The target was the cation transport regulator ChaB.

Target sequence: MPYHSLAELPDSVKDNLPKHAQEIYKEAYNSAWDEYKDPDDRRGDASREETAHRVAWSAVKQKYEKNENDNWVSKD

Starting binder sequence: MSDKEIIARLAKGLDIEEIVDEKIEEGDSNFVKILNEVVRKSDDKELLARIFIYALKQARKKGYLGTKFYRDLYALFEADLGDEYYDYYLAALQ

A model of the two together, with the target as the first chain:
Amino acid sequence: MPYHSLAELPDSVKDNLPKHAQEIYKEAYNSAWDEYKDPDDRRGDASREETAHRVAWSAVKQKYEKNENDNWVSKD
Amino acid sequence: MSDKEIIARLAKGLDIEEIVDEKIEEGDSNFVKILNEVVRKSDDKELLARIFIYALKQARKKGYLGTKFYRDLYALFEADLGDEYYDYYLAALQ
Repeated sequence: MPYHSLAELPDSVKDNLPKHAQEIYKEAYNSAWDEYKDPDDRRGDASREETAHRVAWSAVKQKYEKNENDNWVSKD
Repeated sequence: MSDKEIIARLAKGLDIEEIVDEKIEEGDSNFVKILNEVVRKSDDKELLARIFIYALKQARKKGYLGTKFYRDLYALFEADLGDEYYDYYLAALQ
């Protein structure tokens, strides 16, 4: 199910990521949700939601990293 | 059993299946918060992966796929463990 606002994101995302990273997550999740509606495009028995979450986290990790204090900070 | 004691047991690798089975039966969103605390307290990634993979499997068996509970649980797994343990998770589903 696509996310229409940052408020709808999983608590683990909202509680751990800065707002800009949450926007990246939401946009990548919704894009992957559309892209992976066909089970044949997914890995193994992963669900549409799990596939979209994995893509969303991958997109966030392109720009953000977890530092020594367990905080997500921009790589830039 | 209190949330604090559950966190301590899981962080030590004790009673994993018993605790997870009980919490999954309840479908309680509080369990995701408990697991988040275990993630913050443990450096043992293999133990964390065992806990999460078991919890995800049991949640699927209980019919929680597509619920807010399952979505939050999986997102927490993916955040810290997905890069290293995703293939293990897929294998466990077979």

Binding was never measured, and all structures and outcomes described here were computed predictions.

The first trial made the mutation L65→Y in the starting binder, which served as the template (the best design so far). L65 lay in a loop against target S47. The sequence containing L65→Y was predicted to bind more loosely. The variant could not be placed reliably on the target; perhaps the site had too little room for an aromatic ring.

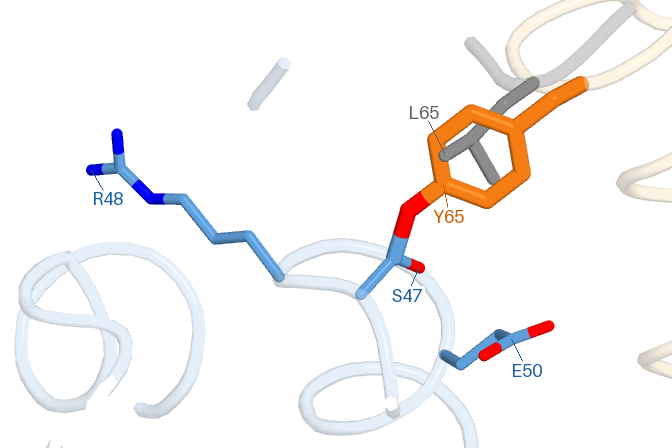
L65→Y near target S47, R48 and E50, with the old side chain gray, the new one orange and target residues blue. Each close-up shows one of several predicted models, with close polar atoms joined by dashes; the text goes by what most predictions agree on, which may be fewer bonds.

Trial 2 made Q94→N at the binder's C-terminus, which only grazed target D45. Scoring the mutation suggested unchanged binding. The shorter amide also just reached D45, so this position probably contributed little.

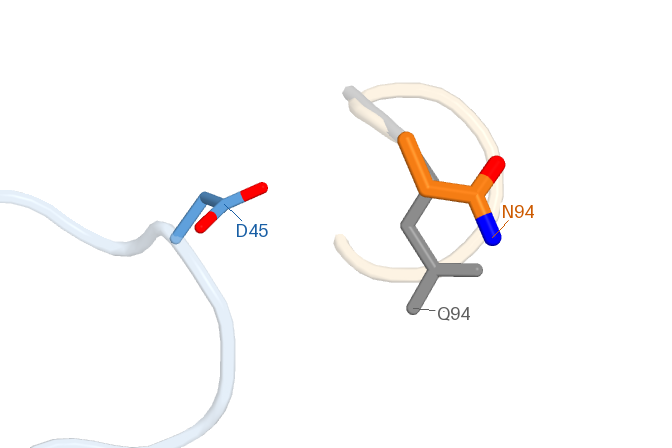
Q94→N near target D45.

Trial 3 tested Y86→W in helix 5, where the tyrosine rested against target R43 and R54. With Y86→W, the binder was expected to bind much as before. Tryptophan lay against target A46 and R54, apparently trading one packing arrangement for a comparable one.

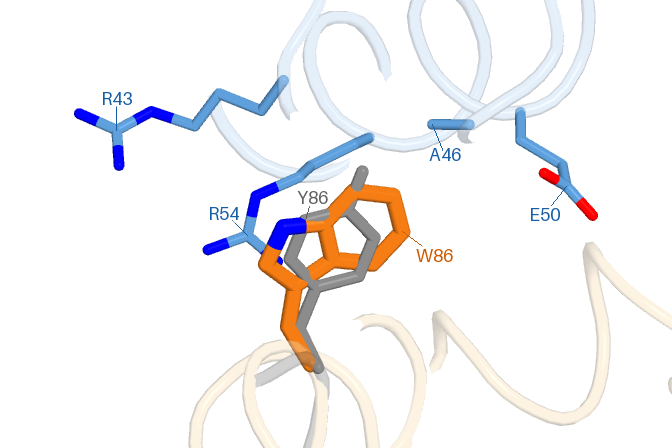
Y86→W with target R43, A46, E50 and R54.

In trial 4, Y70→R replaced a helix 5 tyrosine that lay against target E50 and hydrogen-bonded to it. The resulting sequence was predicted to bind less tightly. No dependable model of the complex emerged. Although arginine can pair with glutamate, its charge probably could not substitute for the fit of the ring and hydroxyl.

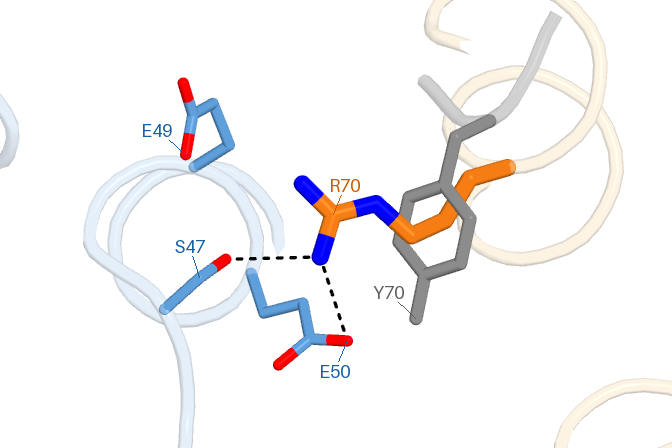
Y70→R with target S47, E49 and E50.

Trial 5 returned to the tyrosine beside target R43 and R54 with Y86→E. The calculation suggested essentially unchanged binding. Glutamate still packed against target R54, but R54 lost its salt bridge to binder E78 and its hydrogen bond to the backbone of binder G82. Extra negative charge near the target's arginines may have offset these losses.

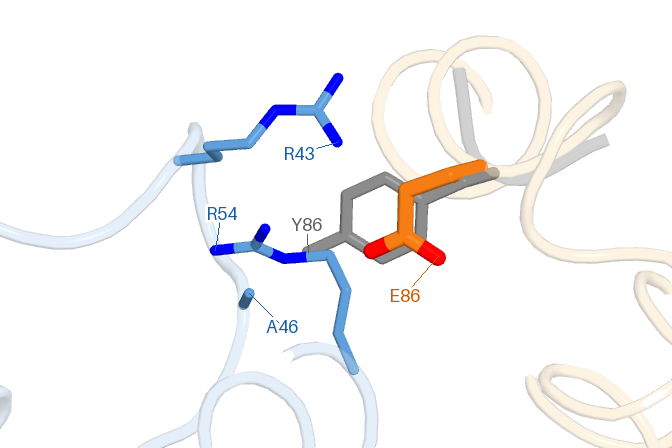
Y86→E with target R43, A46 and R54.

Trial 6 made R60→K in helix 4, where arginine formed a salt bridge with target E50 and a hydrogen bond to the backbone of target D45. With lysine, the modelled binder bound about as avidly as before. Only the salt bridge survived. Binder L65 gained packing against target E50 as binder Y74 lost it, and binder A75 lost its contacts with target P10 and W57. Retaining the charge pair was probably sufficient.

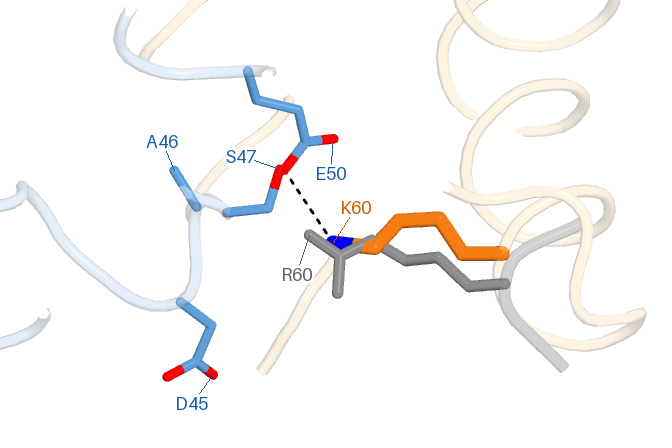
R60→K with target D45, A46, S47 and E50.

Trial 7 tested D83→L in helix 5, where aspartate lay against target K61 and formed a salt bridge with it. The sequence containing D83→L was predicted to bind more loosely. Its position on the target was uncertain, but the loss of an acidic partner for K61 was a likely cause.

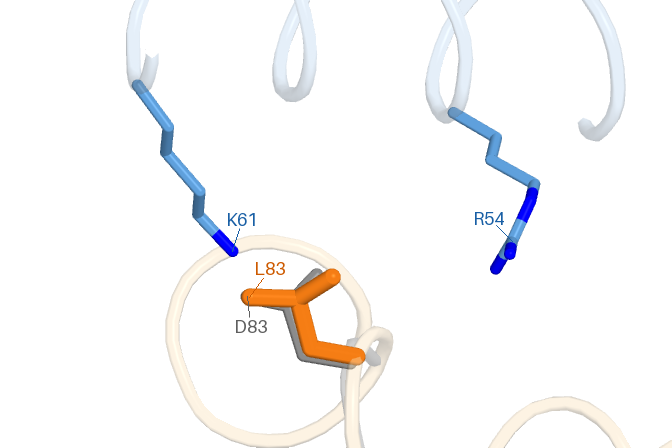
D83→L with target R54 and K61.

In trial 8, L90→H replaced a helix 5 leucine nestled against target R43 and A46. Scoring this mutation suggested poorer binding. New contacts could not be assigned with confidence. A polar ring may have suited the alanine methyl and arginine methylenes less well than leucine did.

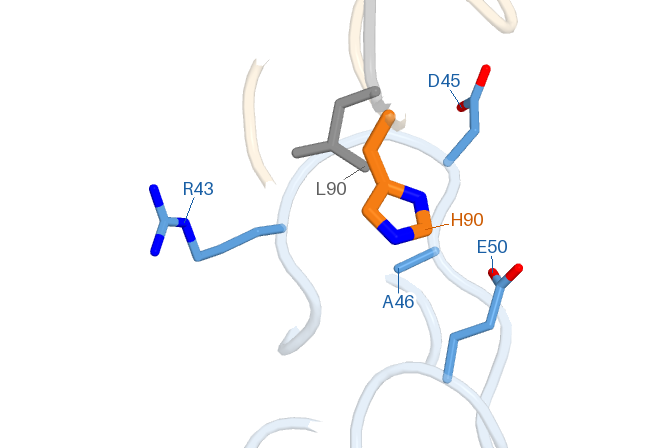
L90→H with target R43, D45, A46 and E50.

Trial 9 made Y74→R in helix 5, where the ring lay across target E50 and H53. With Y74→R, the binder was expected to bind less avidly. The complex was poorly defined, and a flexible, charged side chain probably could not reproduce the fit of tyrosine.

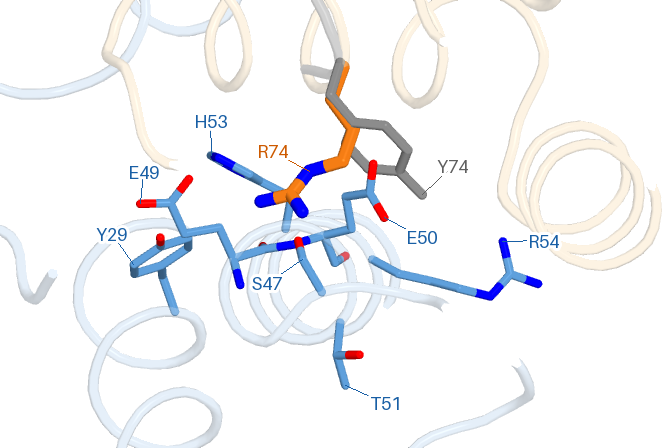
Y74→R overlaid on the template's pose, with target residues including E50, H53 and R54.

Trial 10 tested R60→N at the arginine that engaged target E50 and the backbone of target D45. This sequence was predicted to hold the target more loosely. No trustworthy binding geometry was found. Since lysine had been tolerated, the short, neutral asparagine probably lacked the charge and reach to pair with E50.

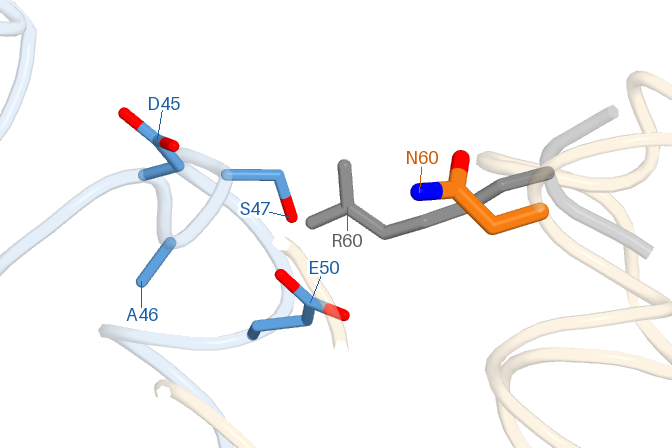
R60→N with target D45, A46, S47 and E50.

Trial 11 reversed a charge with E22→K in helix 2, at a residue with no persistent target contact. Scoring E22→K suggested unchanged binding. Lysine found no regular partner either, consistent with a position outside the interface.

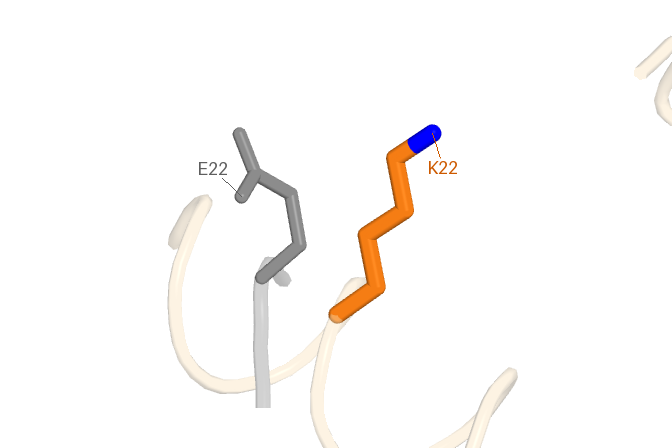
E22→K, with no target residue near enough to draw.

Trial 12 made L65→E at the loop leucine resting on target S47. With L65→E, the binder was predicted to bind more avidly, and this variant became the template. Glutamate only brushed S47, while the packing of binder D72 moved from target P10 to target D11. These contacts did not clearly explain the gain.

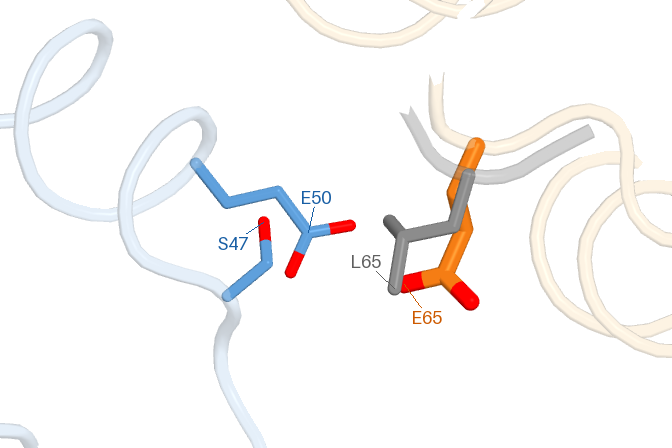
L65→E with target S47 and E50.

Trial 13 tested L90→Y, at a leucine that lay against target R43 in the new template. The sequence containing L90→Y was predicted to bind far more loosely. It could not be positioned with confidence. Together with the histidine result, this suggested that the site suited an aliphatic side chain better than a rigid ring.

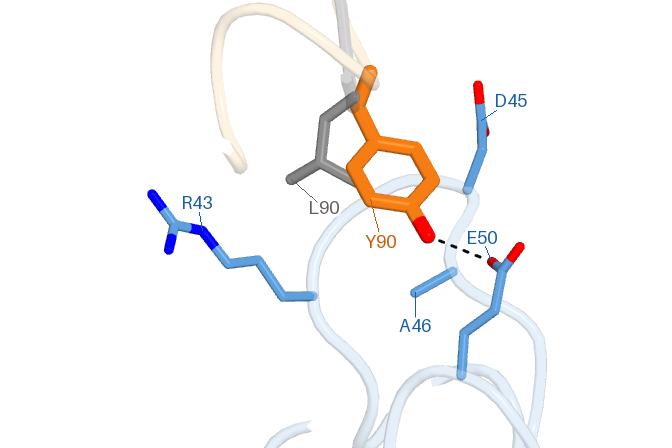
L90→Y with target R43, D45, A46 and E50.

In trial 14, K68→R replaced a helix 5 lysine that formed a salt bridge with target D11. Scoring suggested much better binding, and the mutation joined L65→E in the template. Arginine kept the bridge, although it also approached the positively charged target K14. Its broad guanidinium group may have paired better with D11, but the contacts did not account for so large a gain.

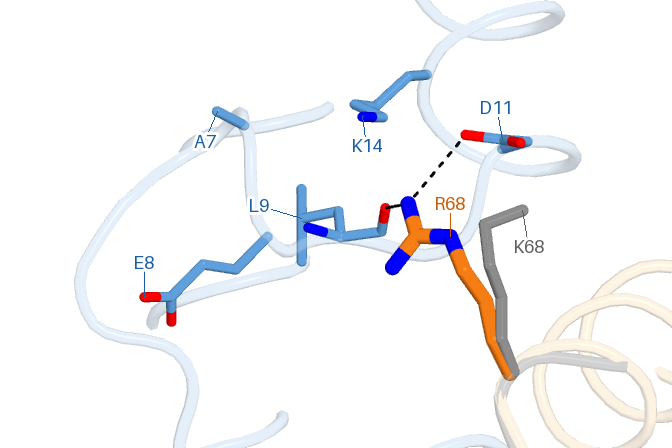
K68→R with target residues including E8, D11 and K14.

Trial 15 made Y74→F, removing the hydroxyl from the ring that lay across target E50 and H53. With phenylalanine, the binder was expected to bind far less avidly. No reliable arrangement of the two chains emerged. As neither arginine nor phenylalanine could stand in, the ring and hydroxyl may both have been needed, although no hydrogen bond to the target had been identified for that hydroxyl.

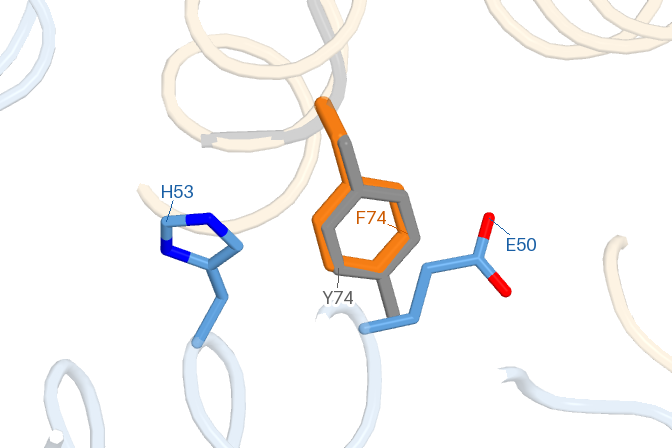
Y74→F with target E50 and H53.

Trial 16 tested R40→K in helix 3. The arginine had hydrogen-bonded to target N16 in the starting design, but only skimmed target N16 and D70 in the template. The sequence containing R40→K was predicted to bind much more loosely. Lysine retained only a faint contact with D70. Its shorter reach may have mattered, though such marginal contacts left the size of the loss unexplained.

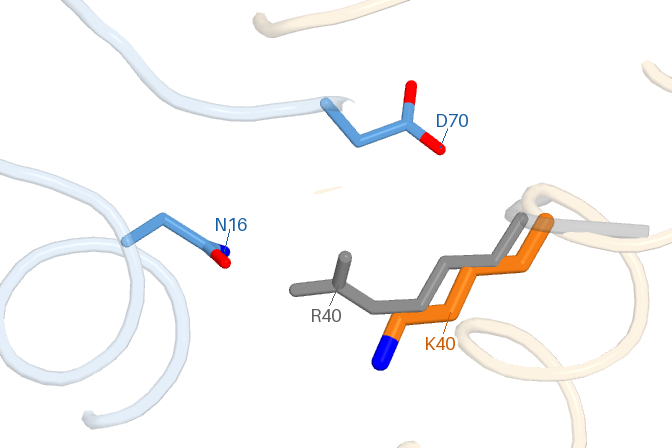
R40→K with target N16 and D70.

In trial 17, R71→N replaced a helix 5 arginine in glancing contact with target Y3, P10 and H53. The calculation suggested far better binding, and the mutation was added to the template. Asparagine packed against H53 and hydrogen-bonded to it. Binder D72 gained a hydrogen bond to target S12, while binder R68 lost its salt bridge to target D11. The compact amide probably let the helix seat more snugly, outweighing that loss.

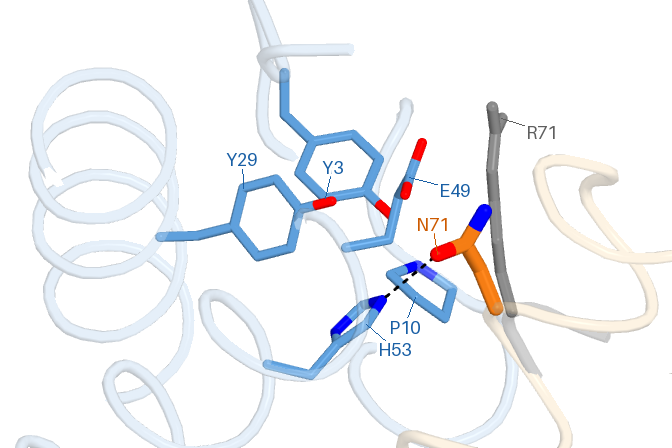
R71→N with target residues including Y3, P10 and H53.

Trial 18 made E78→D in helix 5. The glutamate lay against target R54 and W57, formed a salt bridge with R54, and hydrogen-bonded through its backbone to target K61. With E78→D, the binder was expected to bind much as before, so the template was kept. Aspartate preserved the packing and the bridge but lost the backbone bond. Binder R68 regained its bridge to target D11 and hydrogen-bonded to the backbone of target E8 and L9, so gains and losses may have balanced.

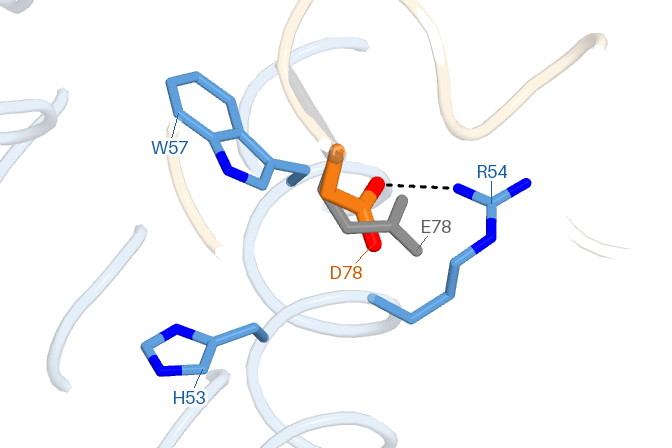
E78→D with target H53, R54 and W57.

The best design came from trial 17 and carried L65→E, K68→R and R71→N. It was predicted to bind far better than the starting design, with a confidently modelled interface.

Final binder sequence: MSDKEIIARLAKGLDIEEIVDEKIEEGDSNFVKILNEVVRKSDDKELLARIFIYALKQARKKGYEGTRFYNDLYALFEADLGDEYYDYYLAALQ

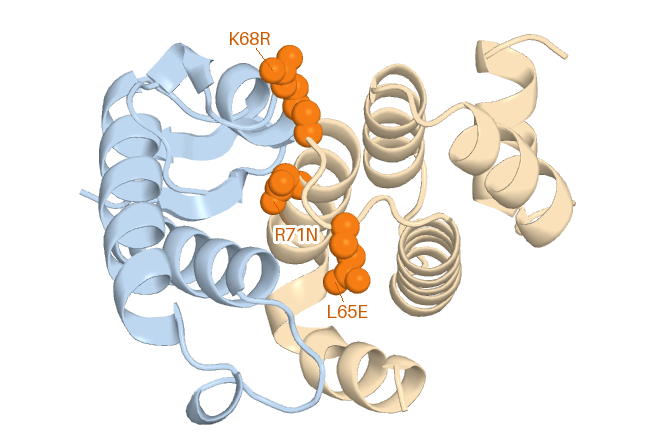
The final complex, with the target pale blue, the binder pale orange and side chains that differ from the start as orange spheres.

Overall, the predictions favored a binder whose helix 5 carried most of the interface. At its center, they preferred tyrosines at binder position 70, against target E50, and position 74, against target E50 and H53. They also favored a short amide at 71 to hydrogen-bond with target H53, and leucine at 90 against target R43 and A46. The preferred charges were a long basic side chain at binder 60 for target E50, an acid at 83 for target K61, and an acid of either length at 78 for target R54. Arginine was favored over lysine at binder 40 and 68, and glutamate at 65 despite the nearby negative charge of target E50. Binder positions 22, 86 and 94 tolerated the mutations tried. The predictions argued against tyrosine at binder 65, rings at 90, uncharged replacements at 60 or 83, arginine at 70 or 74, and removal of the hydroxyl at 74.